# Fitting an antibody to a nucleotidyltransferase domain protein

How does one binding surface accommodate both charge and grease? This site on a nucleotidyltransferase domain protein from Clostridia sets a cluster of carboxylates beside aromatic and aliphatic side chains. Covering hydrophobic groups is generally favorable, but taking water away from charged ones has a cost. All structures and binding outcomes here are computational predictions, and none comes from an assay.

The target: MDKERPDIQAIIEQFADALKNQGIQIDKIILFGSQARGDAREDSDIDLLVVSSDFAQMPLYRRYEVLGKALARVMQPIEPLACTPEEVQVEKLSKASFLYDVLARQKTVEYRL

The starting antibody Fv: VH: QVQLQESGPGLVKPSETLSLTCTVSGFSISSRFWHWVRQAPGKGLEWLGVIASSGSTFYNTPFTSRLTISVDTSKNQFSLKLSSVTAADTAVYYCARLRPVGPHHWGQGTLVTVSS VL: EIVLTQSPDFQSVTPKEKVTITCRASQSSDGRMHWYQQKPDQSPKLLIKHASTLESGIPSRFSGSGSGTDFTLTINSLEAEDAATYYCQQEYIITSTFGQGTKLEIK

Modelled complex:
Amino acid sequence: MDKERPDIQAIIEQFADALKNQGIQIDKIILFGSQARGDAREDSDIDLLVVSSDFAQMPLYRRYEVLGKALARVMQPIEPLACTPEEVQVEKLSKASFLYDVLARQKTVEYRL
Amino acid sequence: QVQLQESGPGLVKPSETLSLTCTVSGFSISSRFWHWVRQAPGKGLEWLGVIASSGSTFYNTPFTSRLTISVDTSKNQFSLKLSSVTAADTAVYYCARLRPVGPHHWGQGTLVTVSS
Amino acid sequence: EIVLTQSPDFQSVTPKEKVTITCRASQSSDGRMHWYQQKPDQSPKLLIKHASTLESGIPSRFSGSGSGTDFTLTINSLEAEDAATYYCQQEYIITSTFGQGTKLEIK
């Protein structure tokens, strides 16, 4: 269907490898947004929830320093969000929250790497 | 295409709260990072903070006690409140979309003067 | 804490000259260094992203180079319209730091 689209799985694997090279254990990566729906254009962002228990001991700025270093190596239009496994437990999320909307209402694709 | 526009009062009295809104058009504010940057007259650019559409925020260290950034996805807007202002907070305030990859977008800026 | 130090703070230049501006980061950026131009009473304008990639619509006389902690913006043949203040920026998605700026004036 979407011939000539970027190989999203390959891009996610490159990003995961860049995180692992920093010593980050990845529980899973959740793709959402237009790439997950299948209506992305060639220049669309790649929306990812990056789930790692290693983020639990990091303040928010540290999580995004880690993600930013990985982006510098991959250079793809990834828009990542850093989450812990606890933070993505849908039953603990407010139904008005963005993460609840992504996890409970949107189409997603999970990658266990 | 993507446009950002700051709005709010141009004059604020000392000790009061500075309040600005950025309206985003041509792009959905959801699932993105949105920044505030300011520039005092004759000075350099100063990053204030960021909000994700999820509501998560991060503020530059000098501002952590005074700064609040919020988002209203239904209006495609995000906002800045800076409490207890002094003359040192007089600046042009910019809202911006600063991306890891892809184009960056800046509002045209709005001058806020803190004066009695 | 990341500090960006630009050099020079100010330079008076003649049209057609080659101009070099440097930016030194206190910590390695892994190529997440960007260059902005700001003319009086205007918003900052992105020139160079990721140390060396020219932004669309920017004249080819602008170029960027560097890695690690040392970065350079070059204007190969200065034009009068290039009189502006130039900023380097290092960012990690949610955090951002700007250099103090380099002002270029035309003689």

HC and LC mark the antibody's heavy and light chains, and unprefixed residues belong to the target. Numbering runs sequentially along each chain. At the start, HC R32, HC R97 and HC R99 face the acidic cluster of D45, D47 and E79, while HC F33, LC I93 and LC I94 gather around Y64. Each trial makes swaps in the parent, the best design so far, and is compared with it.

Trial 1. HC F58R in CDR-H2 and HC P100F in CDR-H3 together rank worse. In the parent, the phenylalanine grazes L60 and the proline rests on L71. The variant cannot be placed reliably, so its contacts are unknown. Losing proline's rigidity may unsettle the loop, but either swap could be responsible.

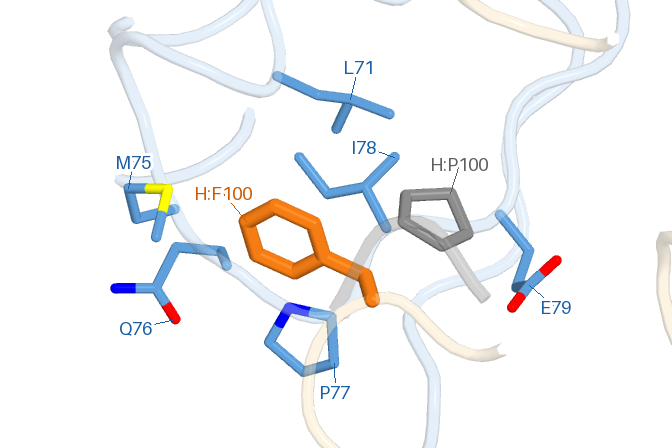
HC P100F overlaid on the parent's pose near L71 and M75, with the old side chain gray, the new one orange and target residues blue. Only one of the repeated predictions is pictured each time, with dashes for its possible hydrogen bonds; a bond that most other predictions lack is treated as absent in the text.

Trial 2. HC F33H in CDR-H1 with LC D30E in CDR-L1 leaves predicted binding about the same. Histidine keeps the phenylalanine's contact with Y64 but loses L81. Glutamate brushes K69, where aspartate brushes both K69 and A72. A smaller ring seems tolerable beside Y64, but without a gain, the parent stays.

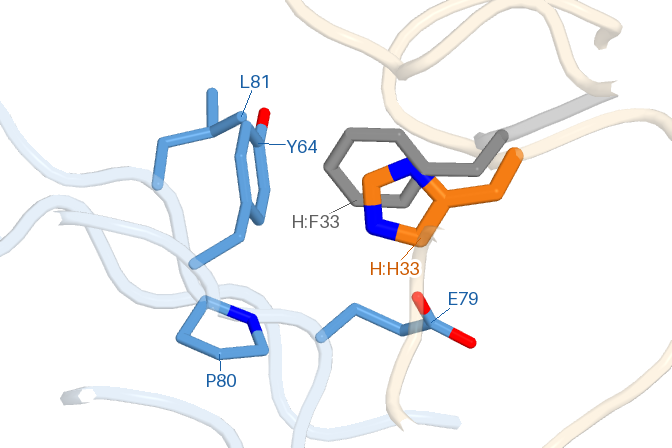
HC F33H with Y64, E79, P80 and L81.

Trial 3. HC T57A in CDR-H2 and HC R99P in CDR-H3 are predicted to weaken binding. The threonine has no stable target contact, whereas the arginine forms salt bridges with D45 and E79. No dependable pose emerges, though removing that charge and constraining the backbone are plausible costs.

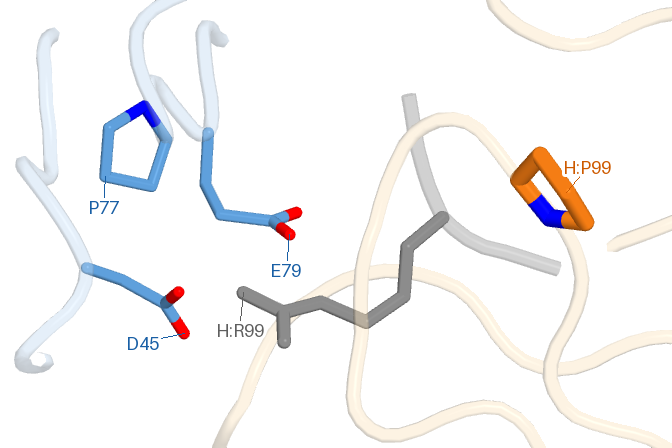
HC R99P overlaid on the parent's pose, with D45, P77 and E79.

Trial 4. LC I94V in CDR-L3 makes a poorer predicted binder. The parent's isoleucine lies against Y64. Valine is one carbon smaller and may reach that ring less well, although the variant's placement is too uncertain to confirm this.

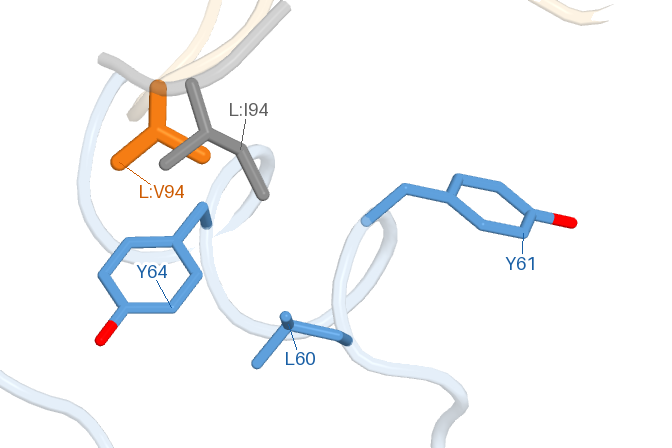
LC I94V overlaid on the parent's pose, with L60, Y61 and Y64.

Trial 5. With HC R99Y and LC D30L, the design ranks worse. Tyrosine cannot reproduce arginine's salt bridges to D45 and E79, and leucine removes a negative charge near K69. Either could matter, and there is no trustworthy pose to inspect.

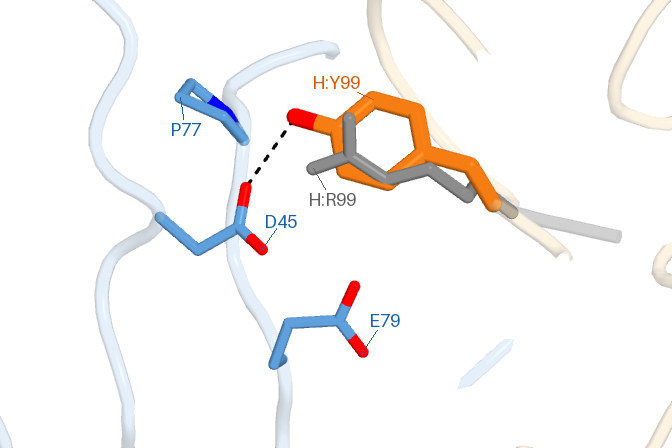
HC R99Y with D45, P77 and E79.

Trial 6. LC H50G in CDR-L2 and LC Y92N in CDR-L3 are predicted to strengthen binding. Glycine gives up histidine's contact with M75. Tyrosine's packing against E65, G68 and K69 becomes asparagine's light touch on Y64, E65 and G68. Lost contacts alone do not explain a gain, but the pose shifts, so smaller side chains may let the antibody settle better. Both swaps carry forward.

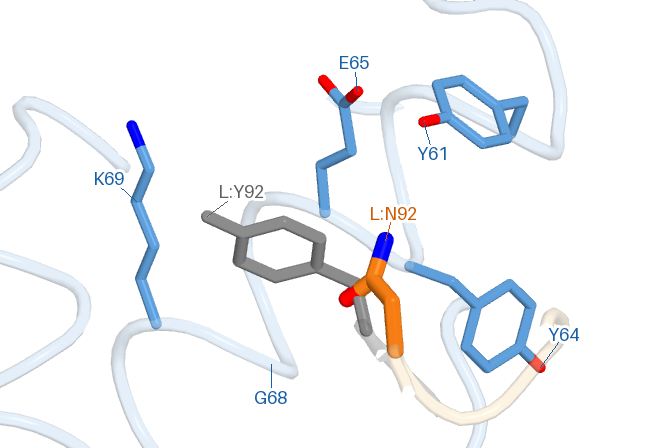
LC Y92N with Y64, E65, G68 and K69.

Trial 7. HC R99D and HC V101T, both in CDR-H3, rank far worse. Aspartate puts a negative charge where arginine pairs with D45 and E79, and threonine adds a hydroxyl where valine sits against M75, Q76 and P77. Repulsion is a likely cause, though the variant's pose is unresolved.

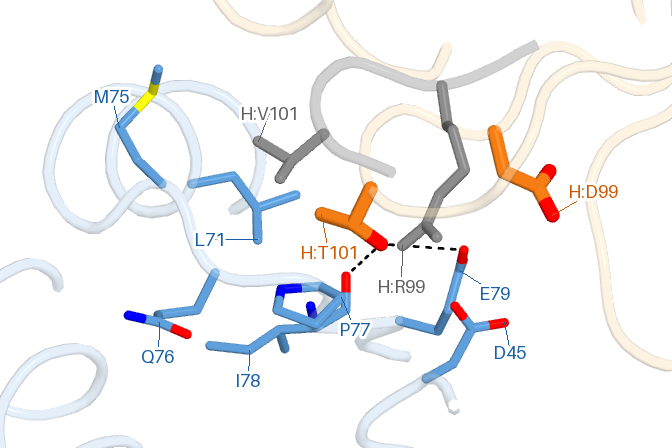
HC R99D and HC V101T with D45, M75, Q76, P77 and E79.

Trial 8. The modelled interface deteriorates with HC S30M and HC R32Y in CDR-H1. Methionine keeps serine's F98 contact and adds D101, while HC S31 loses F98. Tyrosine nestles among F32, D47, E79, L81 and F98, hydrogen bonding to D47 and the backbones of L48 and E79. All this apparently fails to make up for arginine's salt bridges to D45 and D47.

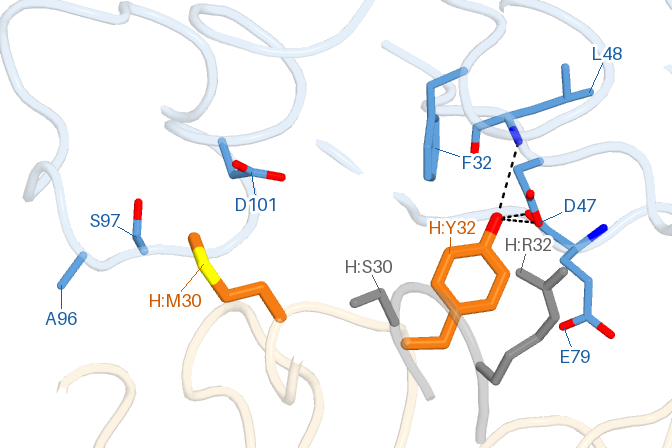
HC S30M and HC R32Y with F32, D47, L48, E79 and D101.

Trial 9. LC R32Y in CDR-L1 ranks about level with the parent. The backbone hydrogen bond moves from G68 to A72, and packing moves from G68 and A72 to A72 and M75. This looks like an even trade, and the arginine stays.

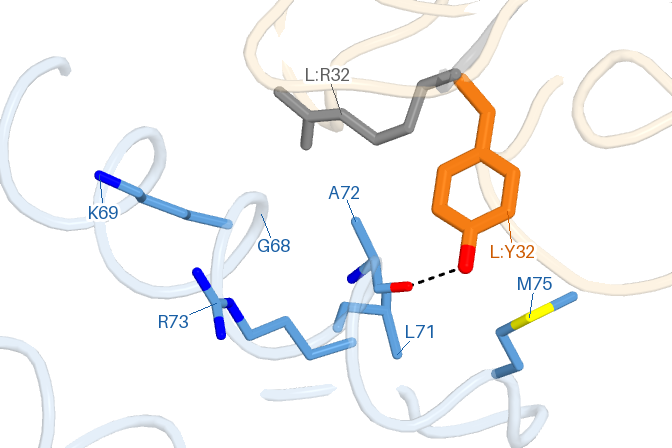
LC R32Y with G68, A72 and M75.

Trial 10. Combining HC F33M with HC R97H in CDR-H3 gives a poorer predicted binder. Methionine removes the ring that meets Y64, and histidine, mostly uncharged at neutral pH, is unlikely to preserve arginine's bridges to D45 and E79. The new contacts cannot be assigned with confidence.

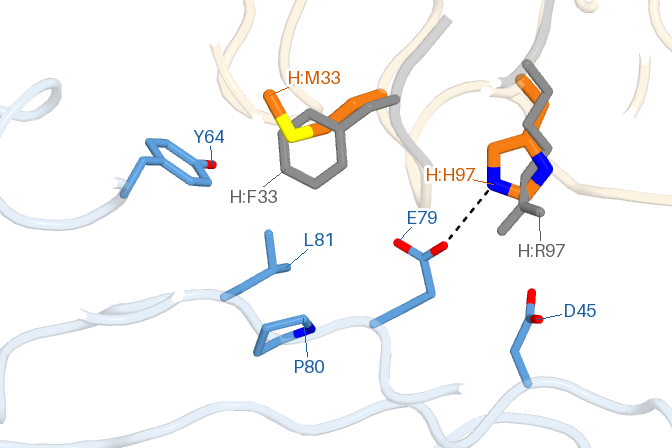
HC F33M and HC R97H with D45, Y64, E79 and L81.

Trial 11. HC R99D with LC N92Y is predicted to weaken binding greatly. Tyrosine returns where asparagine skims Y64, E65 and G68, and an acid again replaces a partner of D45 and E79. The pose is uncertain, but two large losses sharing HC R99D point toward charge repulsion.

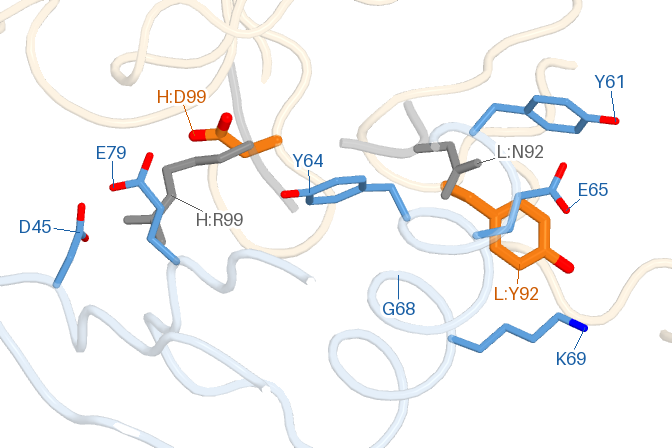
HC R99D and LC N92Y with D45, E79, Y64, E65 and G68.

Trial 12. The modelled interface improves with HC A52F in CDR-H2 and LC E91L in CDR-L3. Phenylalanine reaches L81, where alanine makes no lasting contact. Neither residue at LC 91 engages the target steadily, and LC R32 exchanges its G68 contacts for M75. Added hydrophobic packing is a reasonable explanation, though removing the glutamate's charge may also help. Both swaps join the parent.

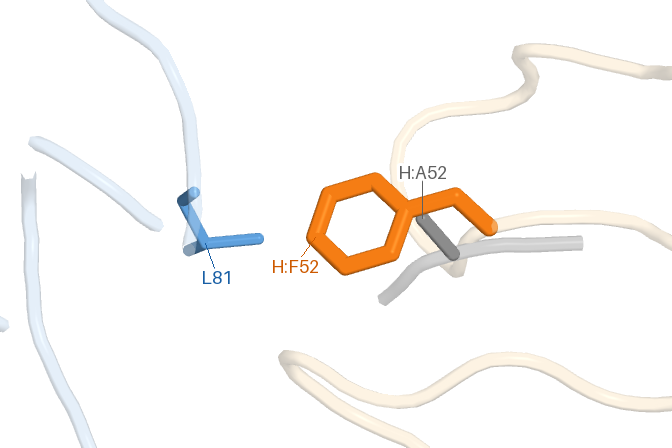
HC A52F with L81.

Trial 13. HC S31Y in CDR-H1 paired with HC R97K ranks worse. Tyrosine keeps serine's F98 contact and trades F32 for L81. Lysine retains the salt bridge to E79 but loses D45. Arginine's broad guanidinium group may span two acids better, although this pair does not isolate that effect.

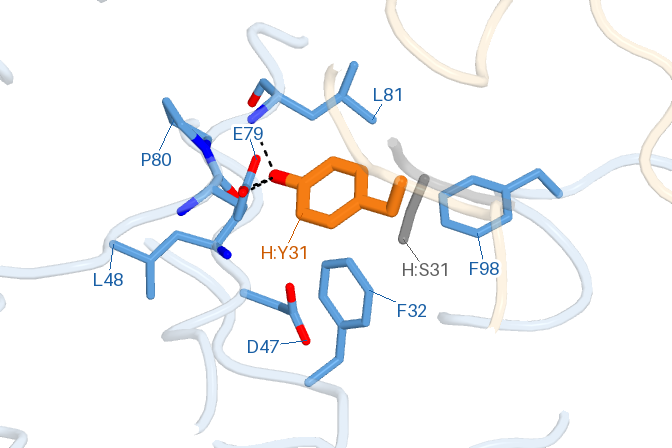
HC S31Y with F32, L81 and F98.

Trial 14. HC H104Y in CDR-H3 yields a better predicted binder. Neither side chain touches the target consistently, while LC D30 loses contact with K69 and LC R32 with M75. These contacts do not explain the gain, which might come from an indirect effect on loop shape. The tyrosine is kept.

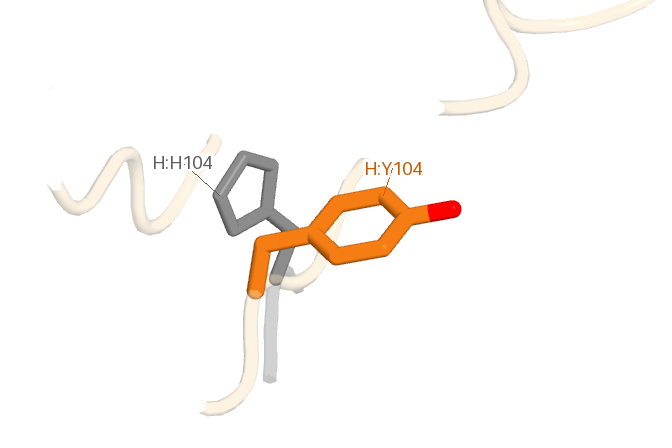
HC H104Y, with no target residue close enough to draw.

Trial 15. HC F52L is predicted to weaken binding. Phenylalanine now lies against both L81 and F98, whereas leucine meets Y64 instead. HC F33 also exchanges L81 for E79. Hydrophobicity alone seems insufficient here, and the ring's reach and shape probably matter.

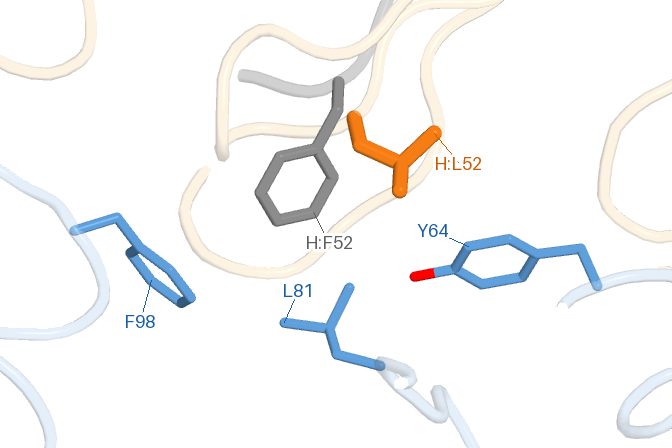
HC F52L with Y64, L81 and F98.

Trial 16. With LC R32W, the modelled interface deteriorates. Arginine sits against G68 and K69, despite the lysine's like charge, while tryptophan contacts L71, A72 and M75. LC D30 regains K69, but HC F33 loses L81. The bulky indole may disturb the wider fit, although tyrosine is tolerated here in an earlier parent.

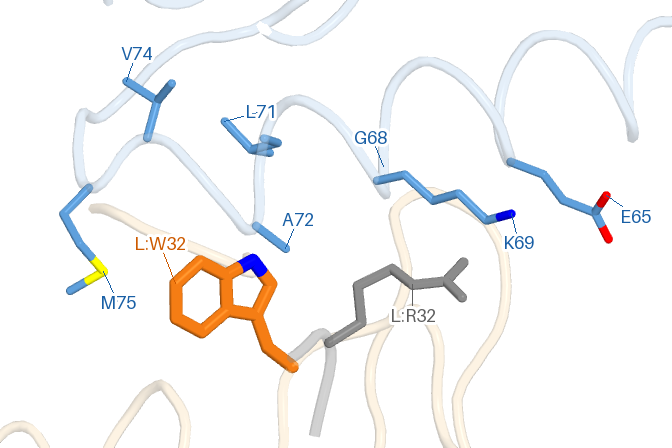
LC R32W with G68, K69, L71, A72 and M75.

Trial 17. HC R32H makes a far poorer predicted binder. Histidine touches and hydrogen bonds to E79, but arginine's salt bridges to D45 and D47 disappear. HC F52 also leaves L81 and F98 for Y64, and HC F33 picks up E79. This single swap suggests that the arginine both pairs with the acids and positions nearby hydrophobic contacts.

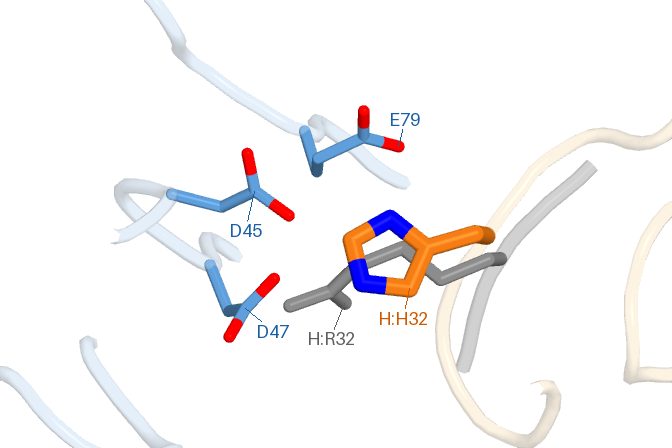
HC R32H with D45, D47 and E79.

The best design is the variant from trial 14, which ranks far better than the start and has a confidently predicted interface. It carries HC A52F, HC H104Y, LC H50G, LC E91L and LC Y92N.

Its sequence: VH: QVQLQESGPGLVKPSETLSLTCTVSGFSISSRFWHWVRQAPGKGLEWLGVIFSSGSTFYNTPFTSRLTISVDTSKNQFSLKLSSVTAADTAVYYCARLRPVGPYHWGQGTLVTVSS VL: EIVLTQSPDFQSVTPKEKVTITCRASQSSDGRMHWYQQKPDQSPKLLIKGASTLESGIPSRFSGSGSGTDFTLTINSLEAEDAATYYCQQLNIITSTFGQGTKLEIK

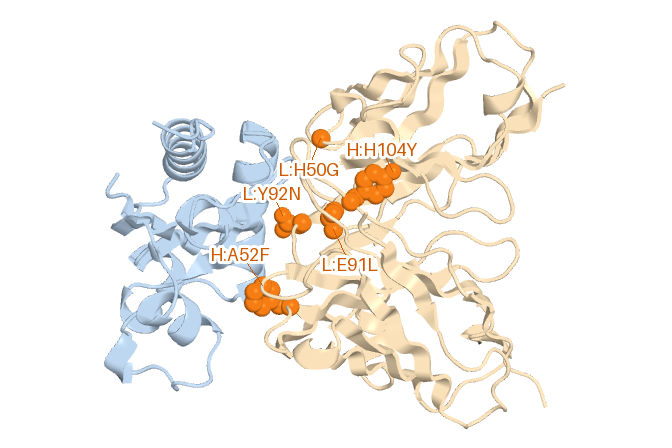
The final complex, with the target pale blue, the antibody pale orange and side chains that differ from the start as orange spheres.

What does this target want? The predictions favor arginines at HC 32, HC 97 and HC 99, facing the cluster of D45, D47 and E79. The evidence is cleanest at HC 32, since the other two change only in paired swaps. Beside these charges, the predictions favor well-fitted hydrophobic groups: HC F52 on L81 and F98, and HC F33, LC I93 and LC I94 around Y64. HC V101 covers the loop from M75 to P77. Smaller residues at LC 50 and LC 92 are favored as a pair, as is tyrosine at HC 104, away from direct contact.

The predictions argue against replacing those heavy-chain arginines, especially with an acid at HC 99, and against shrinking HC F52 or LC I94 or putting tryptophan at LC 32. Extra contacts alone are a poor guide, particularly when they come at the price of a salt bridge to the acidic cluster.